A phenylalanine on a loop, with arginines on either side of it, marks the binding site on the target, a rhodanese domain-containing protein from Pseudomonadota. The binder is a 67-residue helical miniprotein. All structures are predictions, and each replacement's effect is inferred from how the modelled interface scores, not from measurement.

Target sequence: MDDIIAPLTDLGRDLSPADPARQGENAAHRRAMPLQRLIGNGMEWADAHALHALSEAGFEWVESAEALADAALLRAQKAEKAGHEQSARRWYLGASASLRFGQTALPVDDDRKRAVYSRMVDAFGRAMALSTPPGEKLHIPFRGGQLCGWLLLPAAGRATGVVIVIGGFDGWREEYFSGAEHLLERGLAVFLGEVPGQGETRLEHRLYITADVEQAMSAVVGALLADPRLGGKVGIWGNSFGGCLAPRLACFDRRVVACCANGGTPRPIEVVERFPRFVTKLEAMTGADADTACGVVRALDITDFLPKMRAPLLQLHSVPDRVFSLETARILYQGAGSQDKRLVVWEDGDHCIYNHTLEKHCLVADWFADRMM

Starting binder sequence: GITAEQVRALIELVRTQPELSKELYLLGYNIRKAREARGDTEPEVNALLVQLMNVADEAVYEALAKQ

This is the structural model for those sequences.
């Protein structure tokens, strides 16, 4: 009797009925979470295609993502019971990715958002426990709450440096594990981190972004420099809005020894000027209304501070970036005081270069290794 | 209060004057917030406002792809 594996789209039979009224919203989700982003950042090819196909058929995005995660969790649990830890770890990572891209579509910090987010972190934690060495969840006290993240060590358990990796509005810390693996292979540790307004730091500890956010990032730098396993060197890799924050840290904290800005610019308010839908993301990050949220993000402009940057700078950007313009990214390049600076531009790249994942990850990881080894 | 007919007219305006799409998105957003604040839950108008925001967002996305 053959073992038959059904298409993942058959999960639609167990979902709330498809509804044509969801087509506009689902199309917006597919534009924000294209296949190259899903696949490059942790979803299996079949799962990413199934999520898009279910959304095209009118099934709810979040419920579809949870069903895909449930299927992956069953596979992880079966593999774990059979003693197949490498397979279990990969299935837990895949489940976490589906849950991450599911909860990304929930705009309000309500019980549903927190529940799907918690499942995402739990699945990632199961994968971290099966890693060698295990990933470590850190909580760094800050202003009556906790700055949260995952500390990942290379196989040796010691590193020549640590790279802080941070995301933007829709880029949650676990999304950057695929890039982190490239850094780990080169003997660097990785802190998959957050600023106030992101992830666990926002959802569980209610810390929201303010115009002095570099003070939070500096607290993380201090904590990492205090860990003797990490080699006494701290770099930062920021993605999207995080690519605006990483240069901010490098301008204000001379302890940072290397800075990569992926898809970011010195003027982060540009995102709302170009794409008004981001106003709700700014509200979530600041915990404030739209006018106040825009005021905070406008105050994060570092154009006038760029000459203060001394750390080596790598910028990644694309010509057709719809979120942050290449023209504004060039202002970062031109204004940065760094002696060692490089701007790499993809003519056919998407926002944050989701569509050239291997080339991006190798380029960035080699760049950090050259400066932090 | 805004009517379903008025929201349908705004949706059509996105099609005929796509250069207004950012403004129309924000208008839909602000109307939804004002209605939420006063407890206006009429489902047809709510659904049309969501549709307005989605078509406006798509128009903004397409305009940026052409730059």
């Amino acid at each position: 009797m053959d073992d038959i594996i059904a298409p993942l789209t058959d999960l639609g039979r167990d979902l709330s009925p498809a509804d044509p009224a969801r087509q506009g919203e689902n199309a917006a989700h597919r534009r924000a979470m294209p296949l190259q982003r899903l696949i490059g950042n942790g979803m299996e090819w079949a799962d990413a295609h199934a999520l898009h196909a279910l959304s095209e058929a009118g099934f709810e995005w979040v419920e579809s993502a949870e069903a895909l995660a449930d299927a992956a969790l069953l596979r992880a649990q079966k593999a774990e019971k059979a003693g197949h830890e490498q397979s279990a770890r990969r299935w837990y990572l895949g489940a976490s990715a589906s849950l991450r891209f599911g909860q990304t579509a929930l705009p309000v910090d309500d019980d549903r958002k927190r529940a799907v987010y918690s499942r995402m972190v739990d699945a990632f934690g199961r994968a971290m426990a099966l890693s060698t060495p295990p990933g470590e969840k850190l909580h760094i006290p800050f202003r009556g709450g906790q700055l949260c993240g995952w500390l990942l060590l290379p196989a040796a358990g010691r590193a020549t440096g640590v790279v802080i990796v941070i995301g933007g509005f829709d880029g949650w810390r676990e999304e950057y594990f695929s890039g982190a693996e490239h850094l780990l292979e080169r003997g660097l540790a990785v802190f998959l981190g957050e600023v106030p307004g992101q992830g666990e730091t926002r959802l569980e500890h209610r810390l929201y972004i303010t115009a002095d956010v570099e003070q939070a990032m500096s607290a993380v730098v201090g904590a990492l420099l205090a860990d003797p396993r990490l080699g006494g060197k701290v770099g930062i890799w920021g993605n999207s809005f995080g690519g605006c924050l990483a240069p901010r840290l490098a301008c204000f904290d001379r302890r940072v020894v290397a800075c990569c800005a992926n898809g970011g610019t010195p003027r982060p308010i540009e995102v709302v000027e170009r794409f008004p839908r981001f106003v709700t993301k700014l509200e979530a990050m600041t915990g404030a209304d739209a006018d106040t949220a825009c005021g905070v993000v406008r105050a994060l402009d570092i154009t006038d501070f760029l000459p203060k940057m001394r750390a080596p700078l790598l910028q990644l950007h694309s010509v057709p970036d719809r979120v942050f313009s290449l023209e504004t990214a060039r202002i970062l390049y031109q204004g940065a005081g760094s002696q060692d600076k490089r701007l790499v531009v993809w003519e056919d790249g998407d926002h944050c270069i989701y569509n050239h994942t291997l080339e991006k990850h190798c380029l960035v990881a080699d760049w950090f290794a050259d400066r932090m080894m | 209060g805004i009517t379903a007919e008025q929201v349908r007219a705004l949706i059509e305006l996105v099609r005929t004057q796509p250069e207004l799409s950012k403004e129309l998105y924000l208008l839909g957003y602000n109307i939804r917030k004002a209605r939420e604040a006063r407890g206006d839950t009429e489902p047809e108008v709510n659904a049309l406002l969501v549709q307005l925001m989605n078509v406006a967002d798509e128009a903004v996305y397409e305009a940026l792809a052409k730059q």

That phenylalanine is target F275, and V60, Y61 and L64 of the binder's third helix gather around it. On the same helix, D57 forms salt bridges with target R31 and R277. From the second helix, K22, Y25 and L26 cover target P276, while Y29 and K33 reach target E283. Each candidate is made from, and compared with, the best design so far, called the reference.

## Candidate 1: positions 58 and 65

With E58→D and A65→G, the binder scores about level with the starting design. Binder E58 rests against target R31, and the shorter aspartate keeps that contact while adding a salt bridge. Position 65 only grazes target R322, whether as alanine or glycine. Both new residues are poorer helix formers, which might offset the added charge pair, but their effects are not separated. The starting design remains the reference.

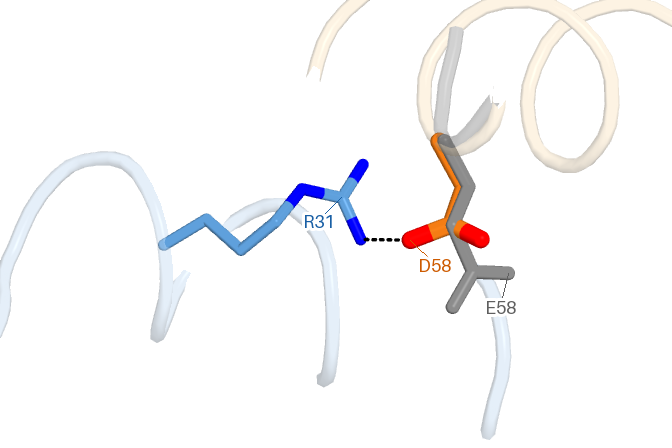
Binder E58→D beside target R31, with the old side chain in gray, the new one in orange and the target in blue. In every panel, a dashed line is a polar contact in that particular model; the text counts only contacts that most of the models share.

## Candidate 2: position 65

A65→Y is predicted to bind worse and is not kept. The alanine sits at the rim of the interface, just brushing target R322. With tyrosine there, the binder cannot be placed reliably on the target, so its new contacts are unknown. One possibility is that a large ring fits poorly beside the loop bearing R322.

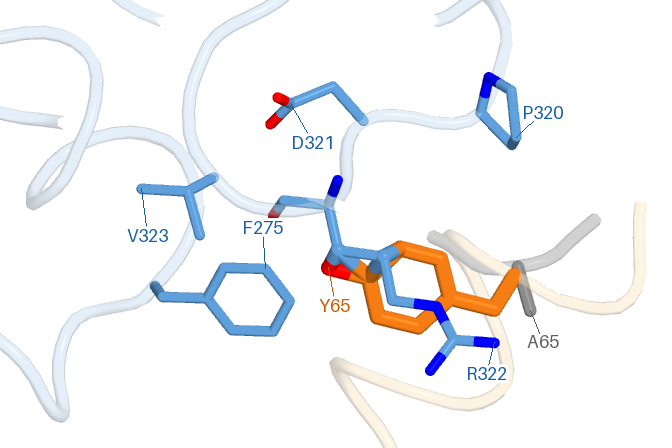
Binder A65→Y with target F275 and residues P320 to V323.

## Candidate 3: positions 29 and 61

Together, Y29→T and Y61→T score far below the reference, which stays unchanged. Binder Y29 lies against target V279 and T280 and hydrogen bonds to E283, while binder Y61 contacts target R31, F275 and R322. The candidate's binding geometry is too uncertain to read. Threonine is short and branched near the backbone, so it probably cannot span either gap and may also weaken the helices. The loss cannot be divided between the two sites.

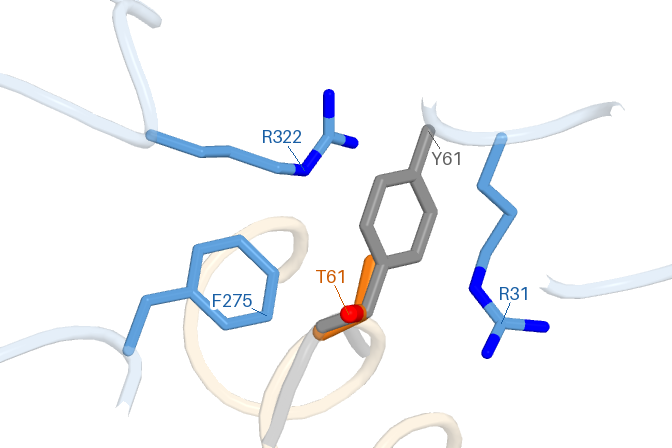
Binder Y61→T, with the candidate superimposed on the reference's pose, near target R31, F275 and R322.

## Candidate 4: positions 22 and 65

The pair K22→Q and A65→V is computed to be unfavorable. Binder K22 hydrogen bonds to the backbone of target E273 and lies along R274 and P276. Glutamine keeps the E273 bond and the P276 contact, but exchanges packing against R274 for a hydrogen bond to its backbone. Binder V65 now presses on target R322. Elsewhere, binder D57 loses its packing against target R277, as does binder L64 against target R274. These losses may outweigh the new contacts, and neither replacement is retained.

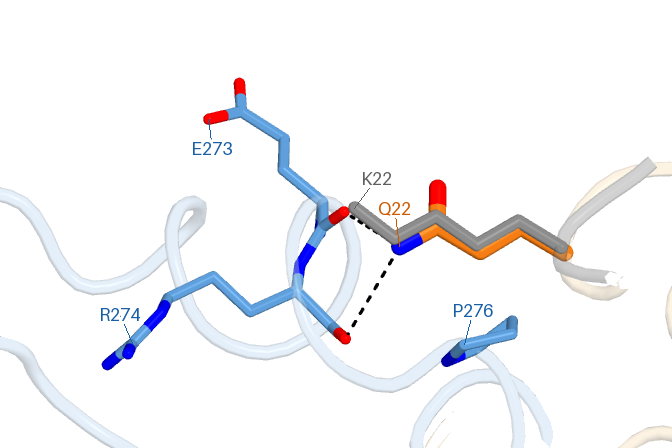
Binder K22→Q with target E273, R274 and P276.

## Candidate 5: position 61

Y61→W scores above the reference. Tryptophan touches the same target residues as tyrosine, R31, F275 and R322, and adds a backbone hydrogen bond with R322. Its broader ring system plausibly covers more of this patch, where a phenyl ring and the flat ends of arginines all make good partners for an aromatic side chain. W61 is carried forward in the new reference.

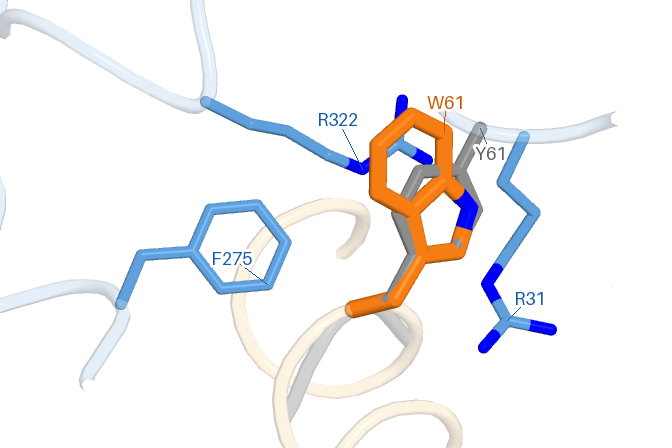
Binder Y61→W among target R31, F275 and R322.

## Candidate 6: positions 61 and 64

A binder carrying W61→E and L64→I is predicted to bind worse than the reference. Binder E61 still touches target F275 and forms salt bridges with R277 and R322, but gives up the tryptophan's packing against R31 and R322 and its backbone hydrogen bond. Binder I64 keeps target F275 and R322 but no longer reaches R274. Binder N54 and E58 also lose their contacts with target G24 and R31, respectively. The new charge pairs apparently do not repay the lost packing, and the candidate is set aside.

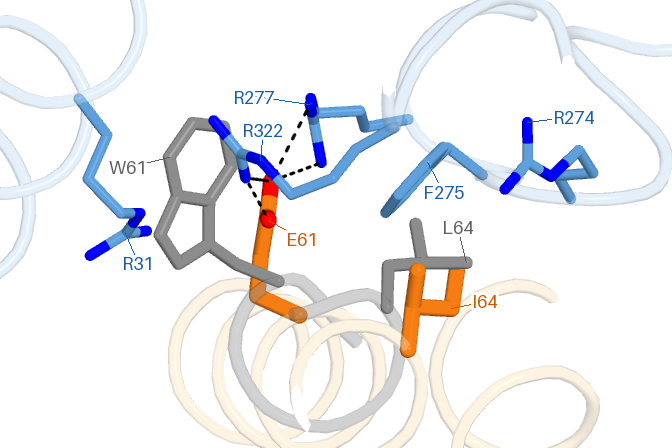
Binder W61→E and L64→I with target R31, R274, F275, R277 and R322.

## Candidate 7: positions 61 and 64

Combining W61→D with L64→I gives a candidate that scores far below the reference. Binder D61 makes only a salt bridge with target R277, and binder I64 rests on target R274 and F275 without R322. Binder E58 gains a salt bridge with target R31, but binder K22 comes away from target R274 and binder N54 from target G24. This sequence differs from candidate 6 only at position 61, so the deeper loss points to aspartate, which seems too short to reach F275. The reference stands.

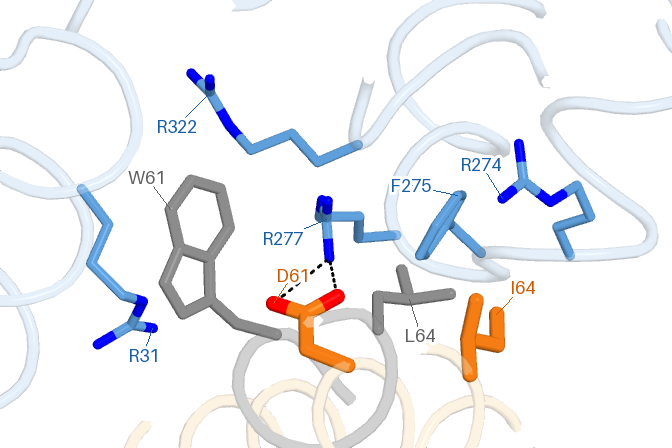
Binder W61→D and L64→I with target R31, R274, F275, R277 and R322.

## Candidate 8: positions 60 and 64

V60→W with L64→F is computed to be strongly unfavorable and is discarded. In the reference, binder V60 and L64 both touch target F275, and L64 also meets R274 and R322. No dependable model of the new complex emerges. Crowding is a reasonable guess, since the new rings would sit one helical turn apart, next to binder W61, but either replacement could be responsible.

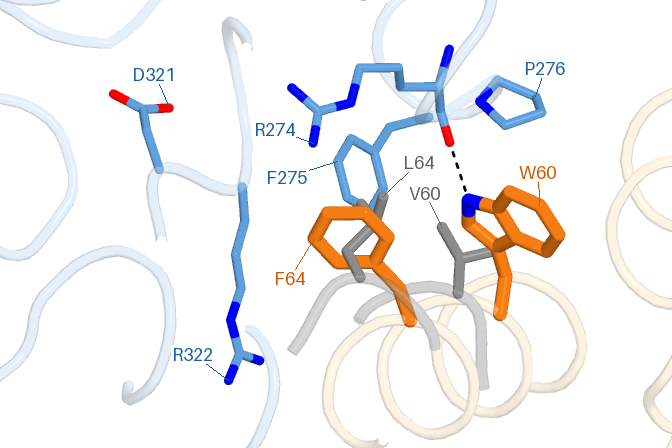
Binder V60→W and L64→F with target R274, F275, P276, D321 and R322.

## Candidate 9: position 58

On its own, E58→W is predicted to bind far worse, so the reference keeps E58. Glutamate and tryptophan both lie against target R31, and the contacts do not explain the drop. The ring's bulk may be hard to accommodate here, even though the same arginine borders the tryptophan at binder position 61.

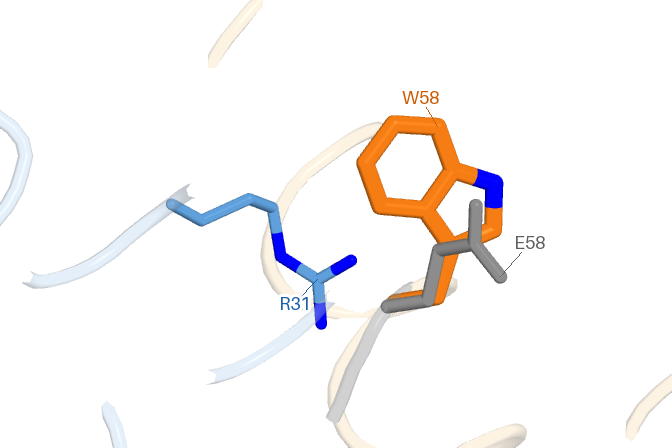
Binder E58→W beside target R31.

## Candidate 10: position 64

The single replacement L64→I scores below the reference and is not adopted. Isoleucine meets target R274, F275 and R322 just as leucine does, but binder W61 loses its backbone hydrogen bond with R322. Branching closer to the backbone may shift the local fit enough to disturb this neighbor. The result suggests that I64 also contributes to the losses in candidates 6 and 7, which therefore cannot be assigned wholly to position 61.

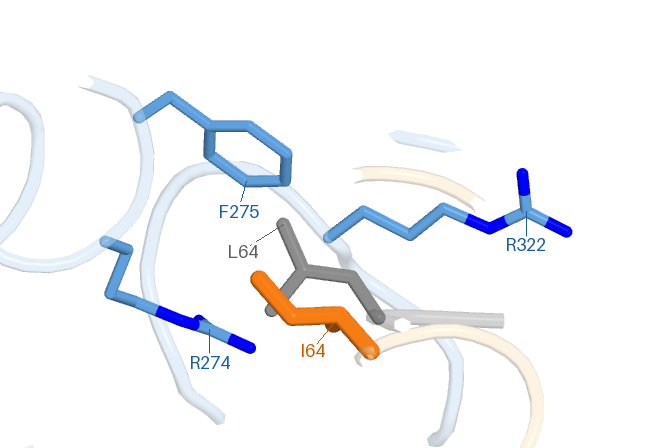
Binder L64→I with target R274, F275 and R322.

## Candidate 11: positions 50 and 58

Introduced together, V50→K and E58→K are computed to be favorable. Binder V50 has no consistent contact with the target, whereas the longer, positively charged lysine forms a salt bridge with target E25. Binder K58 lies against target R31 as the glutamate did, despite the reversed charge. The extension of the interface to E25 is a plausible source of the gain, although neither lysine is tested alone. Both enter the reference.

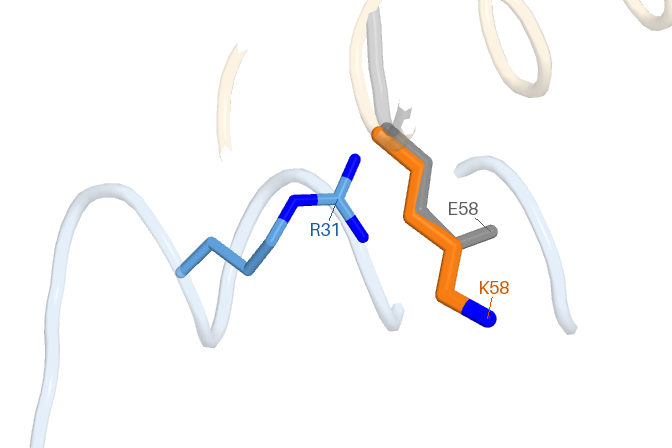
Binder E58→K beside target R31.

## Candidate 12: positions 29 and 64

With Y29→H and L64→D, the binder is predicted to bind better. Binder H29 preserves the hydrogen bond to target E283 and the contact with V279, but not that with T280. Binder D64 still touches target F275, and forms salt bridges with R274 and R322 where leucine only packed against them. Binder K58 meanwhile draws back from target R31. A carboxylate suits a position between arginines and may account for the gain, though the histidine's share is unknown. This candidate becomes the reference.

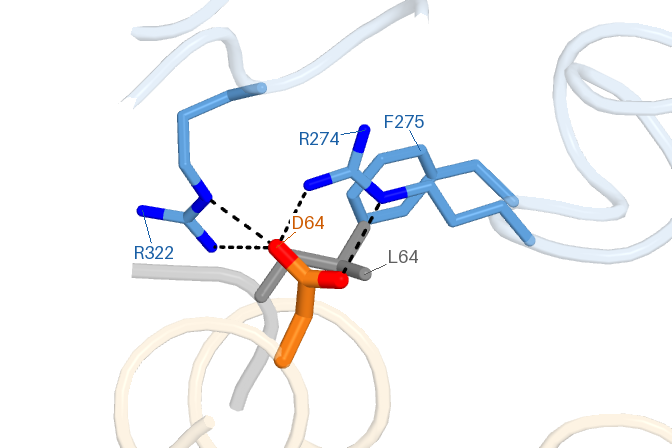
Binder L64→D with target R274, F275 and R322.

## Candidate 13: positions 58 and 64

K58→W combined with D64→L scores far below the reference. Binder W58 presses against target R31, which the lysine only skims. Binder L64 again packs against target R274, F275 and R322, at the cost of the aspartate's salt bridges, and binder V60 gains a contact with target P276. Both replacements may hurt, since one removes charge pairing and the other repeats the tryptophan of candidate 9. Neither is kept.

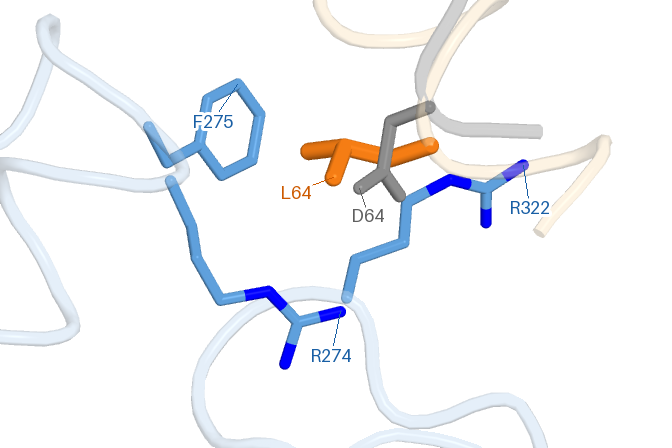
Binder D64→L with target R274, F275 and R322.

## Candidate 14: positions 25 and 65

The computed effect of Y25→V and A65→E is unfavorable, leaving the reference as it is. Binder V25 touches target P276 and R277, as the tyrosine does. Binder E65 makes fuller contact with target R322 than alanine, though without a salt bridge, and binder H29 picks up target T280. These contacts offer no clear cause. Valine may cover the proline less well than an aromatic ring, or a larger side chain at 65 may be unwelcome, as is also possible in candidates 2 and 4.

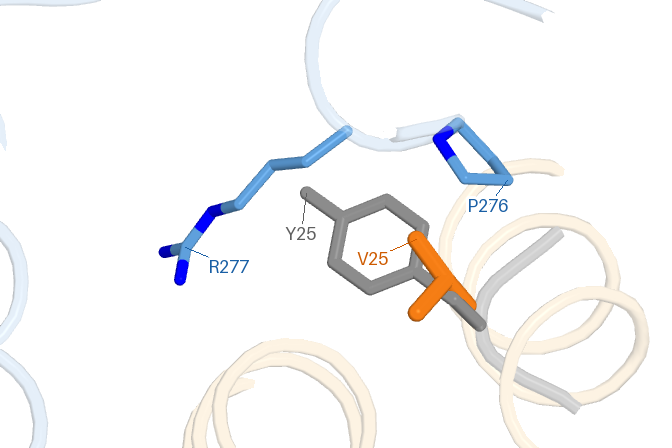
Binder Y25→V with target P276 and R277.

## Candidate 15: position 22

K22→Y is predicted to bind far worse and is not carried forward. The lysine hydrogen bonds to the backbone of target E273 and runs alongside R274 and P276. Tyrosine bonds instead to the backbone of target V272 and lies against V272, E273 and P276, leaving R274. Binder V60 also comes into contact with target P276. The rigid ring may alter how the binder sits on this segment, whereas a slender, flexible lysine can follow its surface.

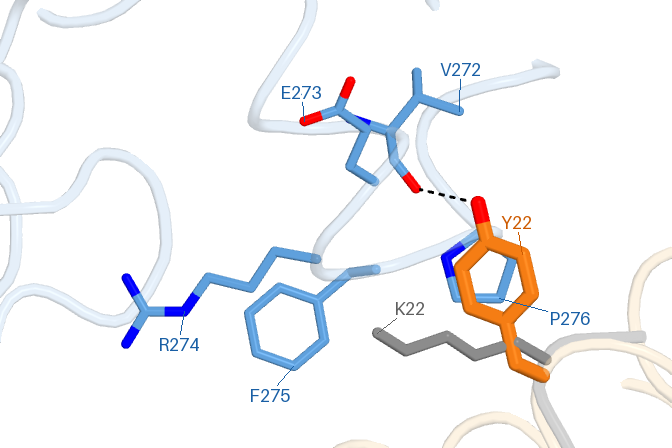
Binder K22→Y with target residues V272 to P276.

## The final design

The best design is candidate 12, which scores far above the starting binder and has a confidently predicted interface. It carries Y29→H, V50→K, E58→K, Y61→W and L64→D.

Final binder sequence: GITAEQVRALIELVRTQPELSKELYLLGHNIRKAREARGDTEPEVNALLKQLMNVADKAVWEADAKQ

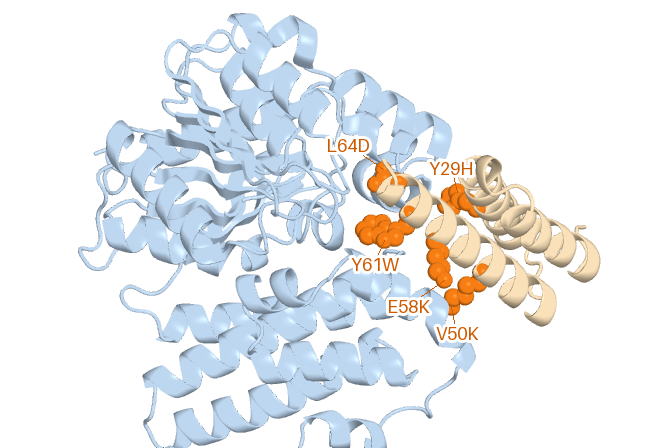
The final complex, with the target in pale blue, the binder in pale orange and the side chains that differ from the start as orange spheres.

The predictions favor a binder that covers target F275 and pairs with the charges around it. On the binder's third helix, this means a large aromatic residue at 61, where tryptophan is the only gain shown by a single replacement, beside a compact V60. Aspartates at 57 and 64 meet the target's arginines, and lysine at 50 reaches target E25. On the second helix, the favored arrangement has K22 bonding to the backbone of target E273, Y25 and L26 over target P276, and a hydrogen-bonding ring at 29 joining K33 at target E283. Support for binder H29, K50 and D64 comes from paired replacements, while L26, K33 and D57 are judged from their contacts alone.

The predictions disfavor tyrosine at binder positions 22 and 65, tryptophan at 58 and isoleucine at 64. Paired replacements also argue against short or acidic side chains at 61, and against placing bulky rings at both 60 and 64. Position 65 appears best left small, as no candidate that enlarges it matches its reference, even when it gains contact with target R322.